# Designing a minibinder for a DUF4160 domain-containing protein from Negativicutes

Target sequence: MPKVCQFGKYIIFFWSNEANEPIHVHVCEGTPHADATKIWLDGMVRLAHNKSKIPMRDLNIIMRWLAANRQLIEDKWEKHFRNN

Starting binder: SEEEELEEEDKIMAEAKKYADAGDQKGLVDFLKKQLEKSRGSFRRFQFLYLLIVSLFDRLSDKAKEELIKAAKKVDPKRGKLIEEYFKENDKER

Here is the predicted structure of the unmutated complex.
Amino acid sequence: MPKVCQFGKYIIFFWSNEANEPIHVHVCEGTPHADATKIWLDGMVRLAHNKSKIPMRDLNIIMRWLAANRQLIEDKWEKHFRNN
Amino acid sequence: SEEEELEEEDKIMAEAKKYADAGDQKGLVDFLKKQLEKSRGSFRRFQFLYLLIVSLFDRLSDKAKEELIKAAKKVDPKRGKLIEEYFKENDKER
């Protein structure tokens, strides 16, 4: 089961099978799906792609939130992949 | 203020959209280069411009992309590299 963090109408989550990739999150509206927008956190917060077509204003807000809450996201990533 | 910042961002988006809709690559590039230079003292402004530029990925010519990467690197090498990496990663999907 992917980890989730709710941001308004958006779900922020991981897929369970990506332990070997640099730290990142997926974001989409509603239920997690394969086309969820991907955002890298292995340095400056940066967009991998926006396949779920999140509006730019919302995406900007989400990415600012991720930057401000980086430690929370890193802790959840480590807990999910390190302990499993 | 945050509200004033968002209003300015709306104006920048509207201006870039105007050039893009007109097919005016030179106008679009000149405008975005000016905005990148103005962002020199503000990471928040750069992050907004980064998202704007990548949102225009399919509407920018290869030459325009190279010019924008160069202009961003002139402001800050790391900032230019972010834009460059996005373009490279998304060109590979074609």

All structures and binding outcomes here are computational predictions, and none has been measured.

## 1. p.Arg44Ala/p.Glu89Trp

In the starting binder, the current lead, Arg44 packs against target Arg64 and hydrogen-bonds through a backbone atom, despite their like charges. Binder Glu89 forms a salt bridge with target Arg46. What happens when both become nonpolar?

Result: The modelled interface deteriorates sharply, and no reliable pose emerges. Lost packing and lost charge pairing may outweigh any relief from repulsion.

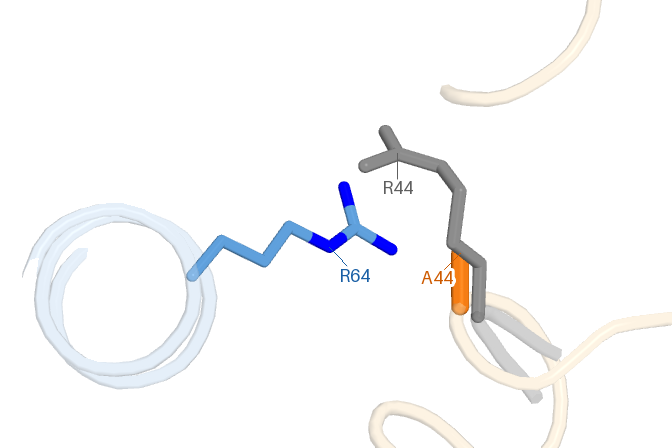
Binder change p.Arg44Ala near target Arg64, with the old side chain gray, the new one orange and target residues blue. Here and below, any dashes link polar atoms that lie close in one sampled model; a bond that most other predictions lack is treated as absent in the text.

## 2. p.Asp10Ser/p.Leu52Pro

Binder Asp10, in helix 1, pairs with target Arg57, while binder Leu52, in helix 3, rests on target Met56. How do serine and proline fare?

Result: The modelled interface deteriorates severely, leaving the binder's placement uncertain. Serine cannot form a salt bridge, and proline probably distorts the helix.

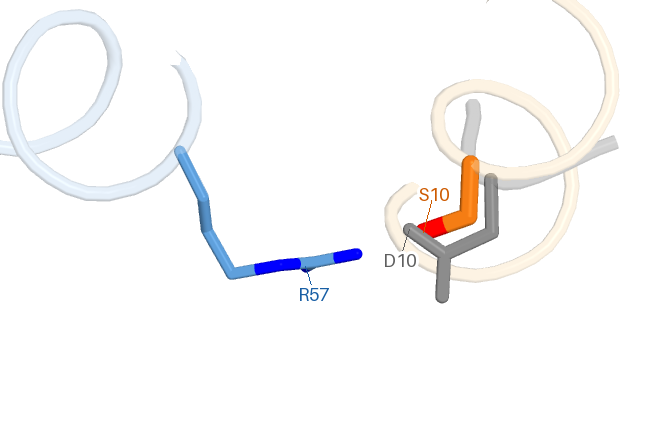
Binder change p.Asp10Ser near target Arg57, overlaid on the earlier design's pose.

## 3. p.Phe48Gln/p.Glu89Asp

Binder Phe48 lies against target Met56, and binder Glu89 pairs with target Arg46. What follows from a polar amide and a shorter acid?

Result: The modelled interface deteriorates. Gln48 only grazes target Asn60, Asp89 scarcely reaches Arg46, and binder Arg44 loses its hydrogen bond. Reduced hydrophobic surface and shorter reach could both contribute.

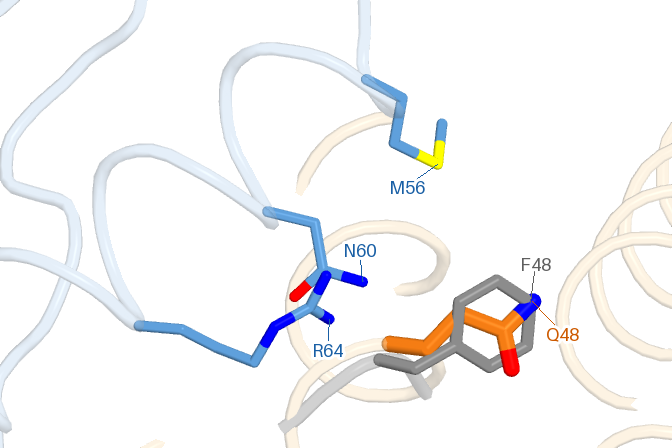
Binder change p.Phe48Gln with target Met56, Asn60 and Arg64.

## 4. p.Glu9Tyr/p.Glu93Asp

Binder Glu9 forms a salt bridge with target Arg64, whereas binder Glu93 just brushes target Lys51. How does this variant compare?

Result: Here the modelled interface deteriorates. Neither new residue holds a steady contact, and binder Arg44 loses its hydrogen bond. A neutral ring may suit the polar surroundings of position 9 less well than an acid.

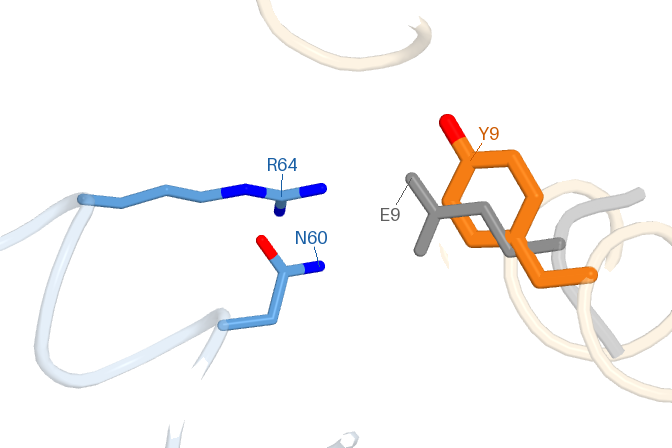
Binder change p.Glu9Tyr with target Asn60 and Arg64.

## 5. p.Met13Ile/p.Glu85Trp

Binder Met13 touches target Met56, and binder Glu85, in helix 5, pairs with target Arg46. What do a branched chain and a large ring do here?

Result: The modelled interface deteriorates greatly, with no dependable pose. Tryptophan's bulk or isoleucine's stiffness might disturb the fit, but their effects cannot be separated.

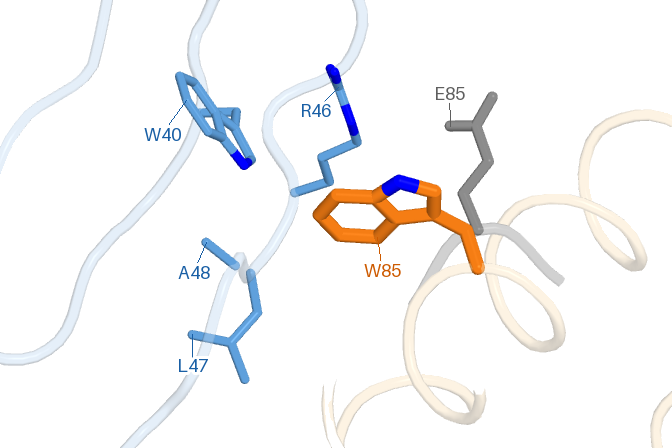
Binder change p.Glu85Trp with target Trp40, Arg46, Leu47 and Ala48.

## 6. p.Phe43Val/p.Lys78Arg

Binder Phe43 packs against Met44 in a target loop, while binder Lys78 has no stable target contact. What is the effect of shrinking one and swapping the other's basic group?

Result: The modelled interface improves greatly, and this variant becomes the current lead. Neither new residue steadily touches the target. Elsewhere, binder Glu9 gains a hydrogen bond to target Asn60, and binder Asp10 and Met13 pack against target Arg57. The binder loses Arg44's hydrogen bond, Phe48's contact with Met56 and Glu85's salt bridge. It may have settled differently, though the contacts do not show which change is responsible.

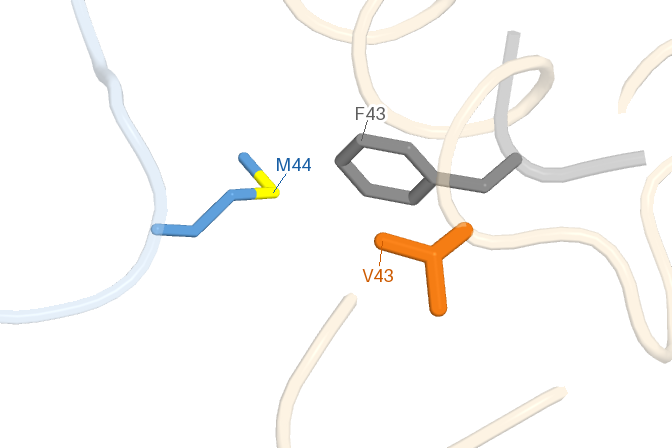
Binder change p.Phe43Val near target Met44.

## 7. p.Leu6Ile/p.Tyr86Met

In the current lead, binder Leu6 leans on target Arg64, and binder Tyr86 on target Leu47. What happens with other hydrophobic shapes?

Result: No reliable pose is found, and the modelled interface deteriorates sharply. Hydrophobicity alone appears insufficient at one or both positions.

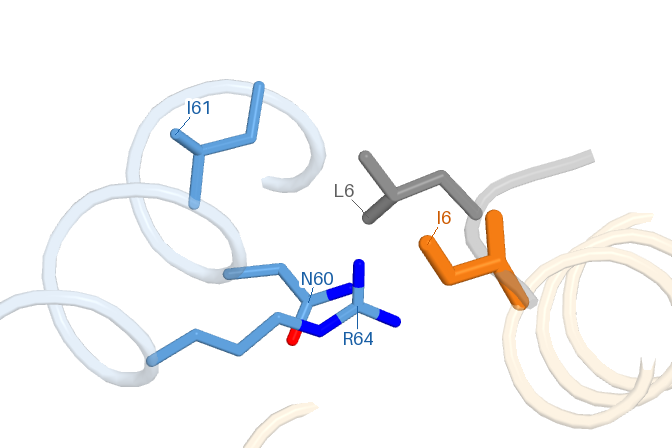
Binder change p.Leu6Ile with target Asn60, Ile61 and Arg64.

## 8. p.Phe46Tyr/p.Tyr50Glu

Binder Phe46 touches target Met44. Binder Tyr50 covers target Met44, Arg46 and Leu47 and hydrogen-bonds to Leu47's backbone. How do an added hydroxyl and an acid fare?

Result: The modelled interface deteriorates severely. Neither replacement keeps a steady contact, and binder Glu5, Gln47 and Val54 lose interactions with target Arg64, Met63 and Leu47, respectively. A charge may be poorly tolerated on this partly hydrophobic patch.

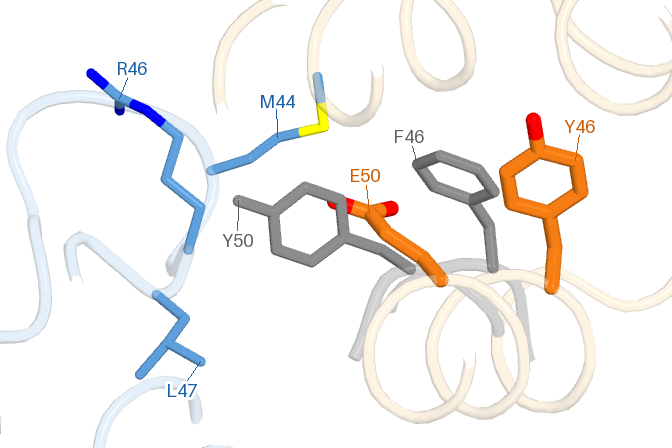
Binder changes p.Phe46Tyr/p.Tyr50Glu with target Met44, Arg46 and Leu47.

## 9. p.Leu6Gln/p.Tyr86Ile

Binder Leu6 and Tyr86 pack against target Arg64 and Leu47, respectively. What do glutamine and isoleucine bring?

Result: They bring a large deterioration in the modelled interface and no trustworthy pose. Packing is probably lost, but as in variant 7, the two positions change together and neither can be singled out.

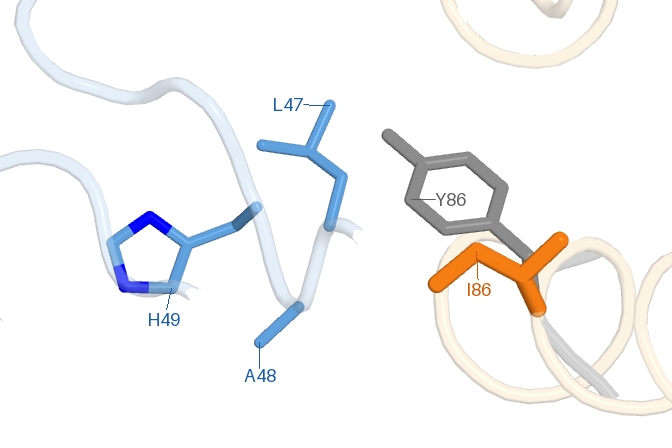
Binder change p.Tyr86Ile with target Leu47, Ala48 and His49, overlaid on the earlier design's pose.

## 10. p.Gln47Asn/p.Leu51Lys

Binder Gln47 hydrogen-bonds to the backbone of target Met63. Binder Leu51 nestles among Met56, Leu59, Asn60 and Met63 on a target helix. What follows from a shorter amide and a positive charge?

Result: The modelled interface deteriorates drastically, with no settled pose. Burying lysine among mostly hydrophobic residues is probably costly, and asparagine may fall short of the backbone.

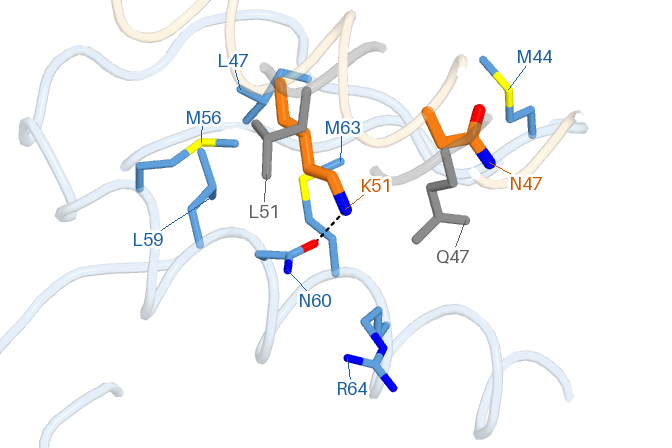
Binder changes p.Gln47Asn/p.Leu51Lys with target Met44, Leu47, Met56, Leu59, Asn60, Met63 and Arg64.

## 11. p.Phe48Leu/p.Ser55Asn

Binder Phe48 now rests on target Asn60, and binder Ser55 on target Met56. How does the interface respond when one shrinks and the other grows?

Result: The modelled interface deteriorates greatly. Leu48 hardly touches Asn60, although Asn55 still meets Met56 and binder Glu2 gains a salt bridge with target Arg64. Leucine may leave space that the ring filled.

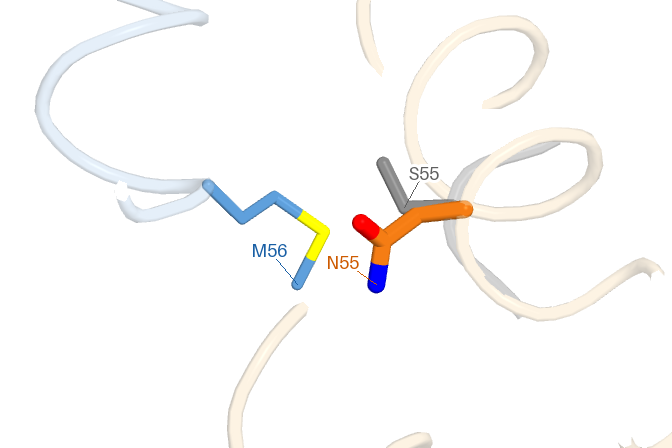
Binder change p.Ser55Asn beside target Met56.

## 12. p.Phe48Leu/p.Val54Ile

Binder Phe48 contacts target Asn60, while binder Val54 contacts target Leu47. What happens when both are replaced but stay hydrophobic?

Result: A steep deterioration of the modelled interface leaves no reliable pose. Every replacement of Phe48 has accompanied a decline, suggesting that its ring matters, though it never changes alone.

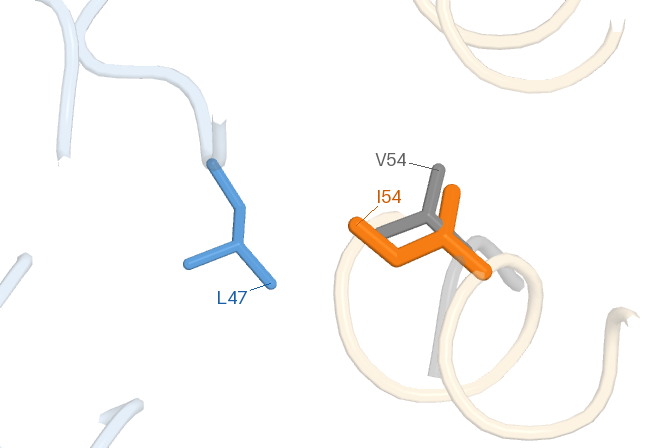
Binder change p.Val54Ile near target Leu47.

## 13. p.Val54Ile/p.Asn90Arg

Binder Val54 packs against target Leu47, and binder Asn90 hydrogen-bonds to the backbone of target Ala48. How do larger side chains fare?

Result: The modelled interface deteriorates sharply. Ile54 still touches Leu47, but Arg90 finds no steady partner. Binder Gln47 trades its hydrogen bond for packing on target Met63, and binder Phe48 regains target Met56. Binder Met13 and Tyr50 lose target Arg57 and Met44, respectively. Extra bulk at position 54 may shift the binder, which would also fit variant 12.

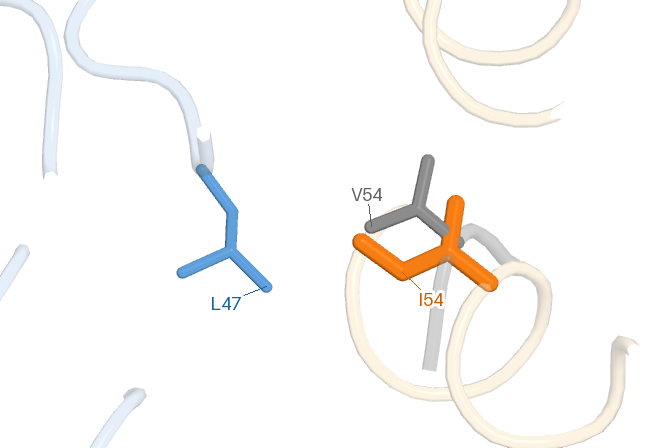
Binder change p.Val54Ile beside target Leu47.

## 14. p.Glu9Asp/p.Gln47Asn

Binder Glu9 hydrogen-bonds to target Asn60 and pairs with target Arg64, while binder Gln47 bonds to target Met63's backbone. What does shortening each by one carbon do?

Result: The modelled interface deteriorates severely. Asp9 keeps only the hydrogen bond, and Asn47 leaves Met63 to pack on target Met44. Binder Arg79 gains contact with Met44, binder Phe46 loses it, and binder Glu2 pairs with Arg64. Glutamine's reach seems important, consistent with variant 10.

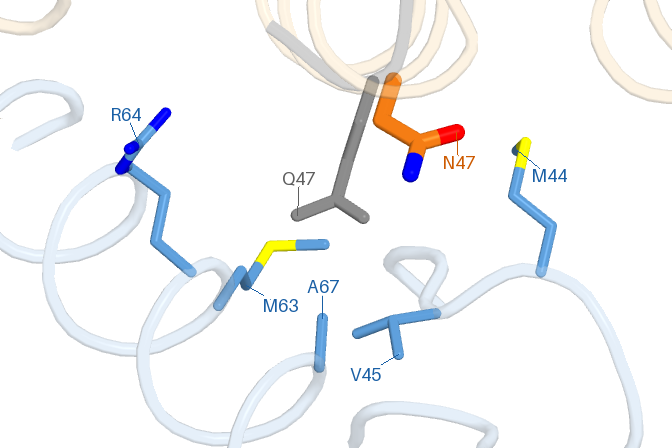
Binder change p.Gln47Asn with target Met44, Val45, Met63, Arg64 and Ala67.

## 15. p.Glu9Asp/p.Leu82Tyr

Binder Glu9 engages target Asn60 and Arg64, and binder Leu82 touches target Met44. What happens when a shorter acid accompanies an aromatic ring?

Result: The modelled interface improves, making this variant the current lead. Tyr82 spans target Met44 and Arg46. Asp9 keeps the hydrogen bond without the salt bridge, and binder Val54 loses target Leu47. Broader packing by the ring plausibly helps. Since variant 14 shares Asp9, its decline probably owes more to Asn47.

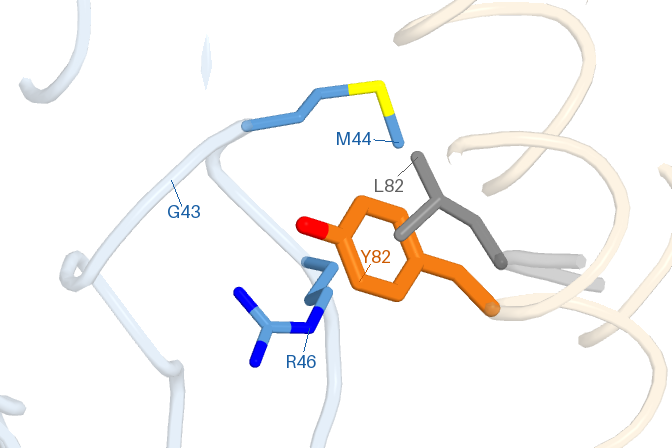
Binder change p.Leu82Tyr with target Gly43, Met44 and Arg46.

## 16. p.Glu5Asp/p.Tyr50Gln

Binder Glu5 forms a salt bridge with target Arg64. Binder Tyr50 covers target Met44, Arg46 and Leu47, bonding to Leu47's backbone. How do aspartate and glutamine compare?

Result: The modelled interface deteriorates greatly, and the pose is uncertain. With position 9 no longer pairing with Arg64, shortening Glu5 may be costly, though the substitution at position 50 could also contribute.

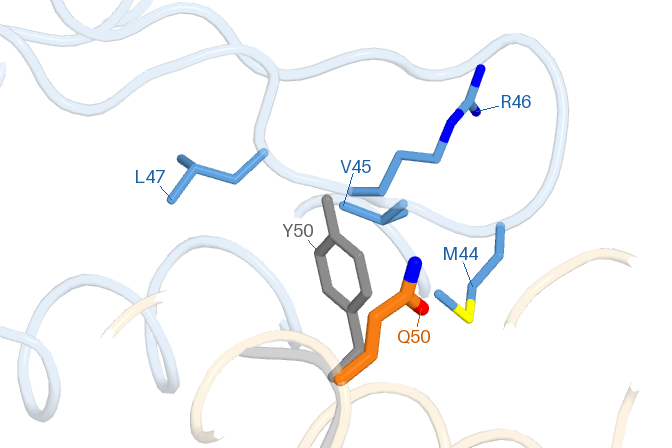
Binder change p.Tyr50Gln with target Met44, Val45, Arg46 and Leu47, overlaid on the earlier design's pose.

## 17. p.Met13Phe/p.Tyr86Asp

Binder Met13 packs against target Met56 and Arg57, and binder Tyr86 against target Leu47 and Ala48. What follows from adding one ring and replacing another with an acid?

Result: The modelled interface deteriorates. Asp86 forms a salt bridge with target Arg46, but Phe13 touches only Met56, from which binder Leu52 and Ser55 withdraw. The new charge pair apparently cannot offset the lost packing.

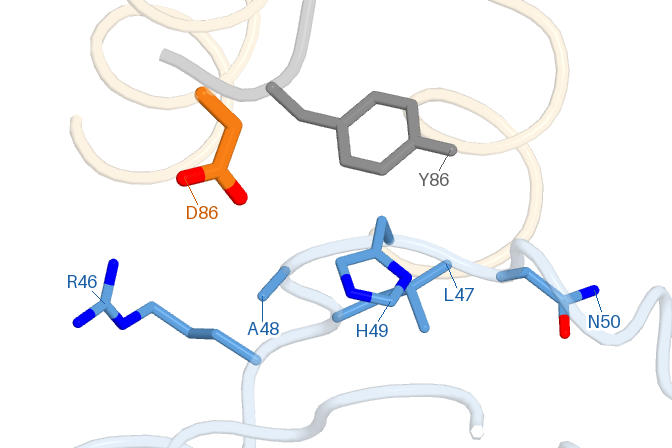
Binder change p.Tyr86Asp with target Arg46, Leu47, Ala48, His49 and Asn50.

## 18. p.Tyr50Asn/p.Asn90Gln

Binder Tyr50 covers target Met44, Arg46 and Leu47 and bonds to Leu47's backbone. Binder Asn90 now only skims target Ala48 and His49. How does this pair of amides fare?

Result: The modelled interface is essentially unchanged, and the current lead stays. Asn50 touches only Met44, and Gln90 grazes His49. Binder Leu51 and Tyr82 now pack on Leu47, with Tyr82 leaving Met44 and taking over the backbone hydrogen bond. These neighbors appear to compensate, although the contacts do not explain why variant 16 finds no similar rescue.

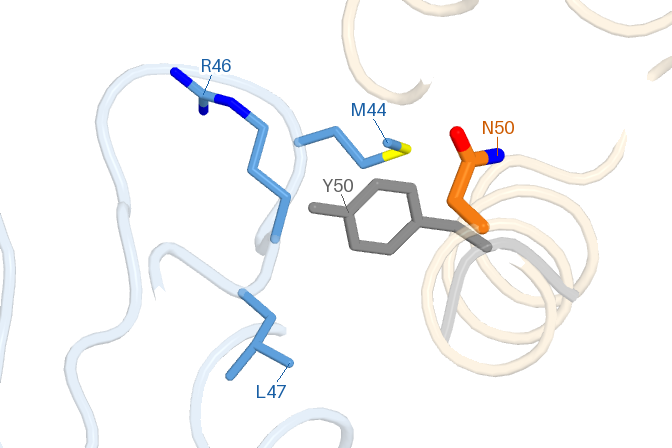
Binder change p.Tyr50Asn with target Met44, Arg46 and Leu47.

## The best design

Variant 15 is the best overall, carrying p.Glu9Asp/p.Phe43Val/p.Lys78Arg/p.Leu82Tyr. Its modelled interface is confidently predicted and greatly improved over the start.

Final binder: SEEEELEEDDKIMAEAKKYADAGDQKGLVDFLKKQLEKSRGSVRRFQFLYLLIVSLFDRLSDKAKEELIKAAKKVDPRRGKYIEEYFKENDKER

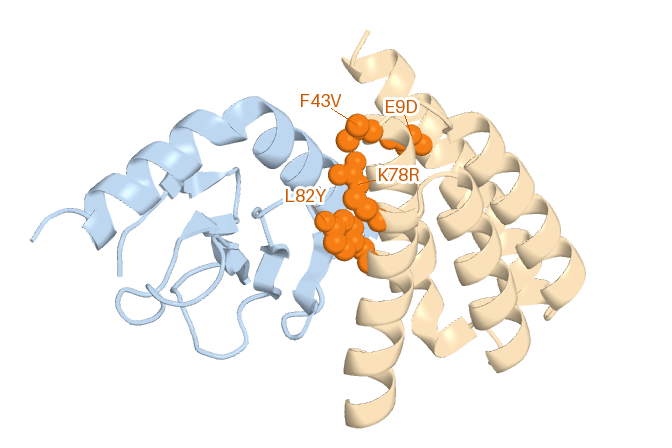
The final complex, with the target pale blue, the binder pale orange and side chains that differ from the start as orange spheres.

## What this target wants

Because the changes come in pairs, individual preferences are inferences. On the target's helix, the predictions favor hydrophobic packing from binder Leu51, supported by Met13, Phe48 and Leu52, and an amide at position 47 long enough to reach target Met63's backbone. Along the basic edge, they favor binder Glu5 and Leu6 against target Arg64, Asp10 against target Arg57, and an acid at position 9 bonding to target Asn60.

Across target Met44 to Ala48, the predictions favor aromatic residues at binder positions 46, 50, 82 and 86. Tyr50 can give way to asparagine when Tyr82 supplies the hydrogen bond to target Leu47. Binder Val43 and Arg78 are favored as a pair, despite making no steady target contact.

The predictions argue against charge at binder positions 50 and 51, proline within helix 3, extra bulk at 54, shortening Gln47, and trading broad packing for a salt bridge.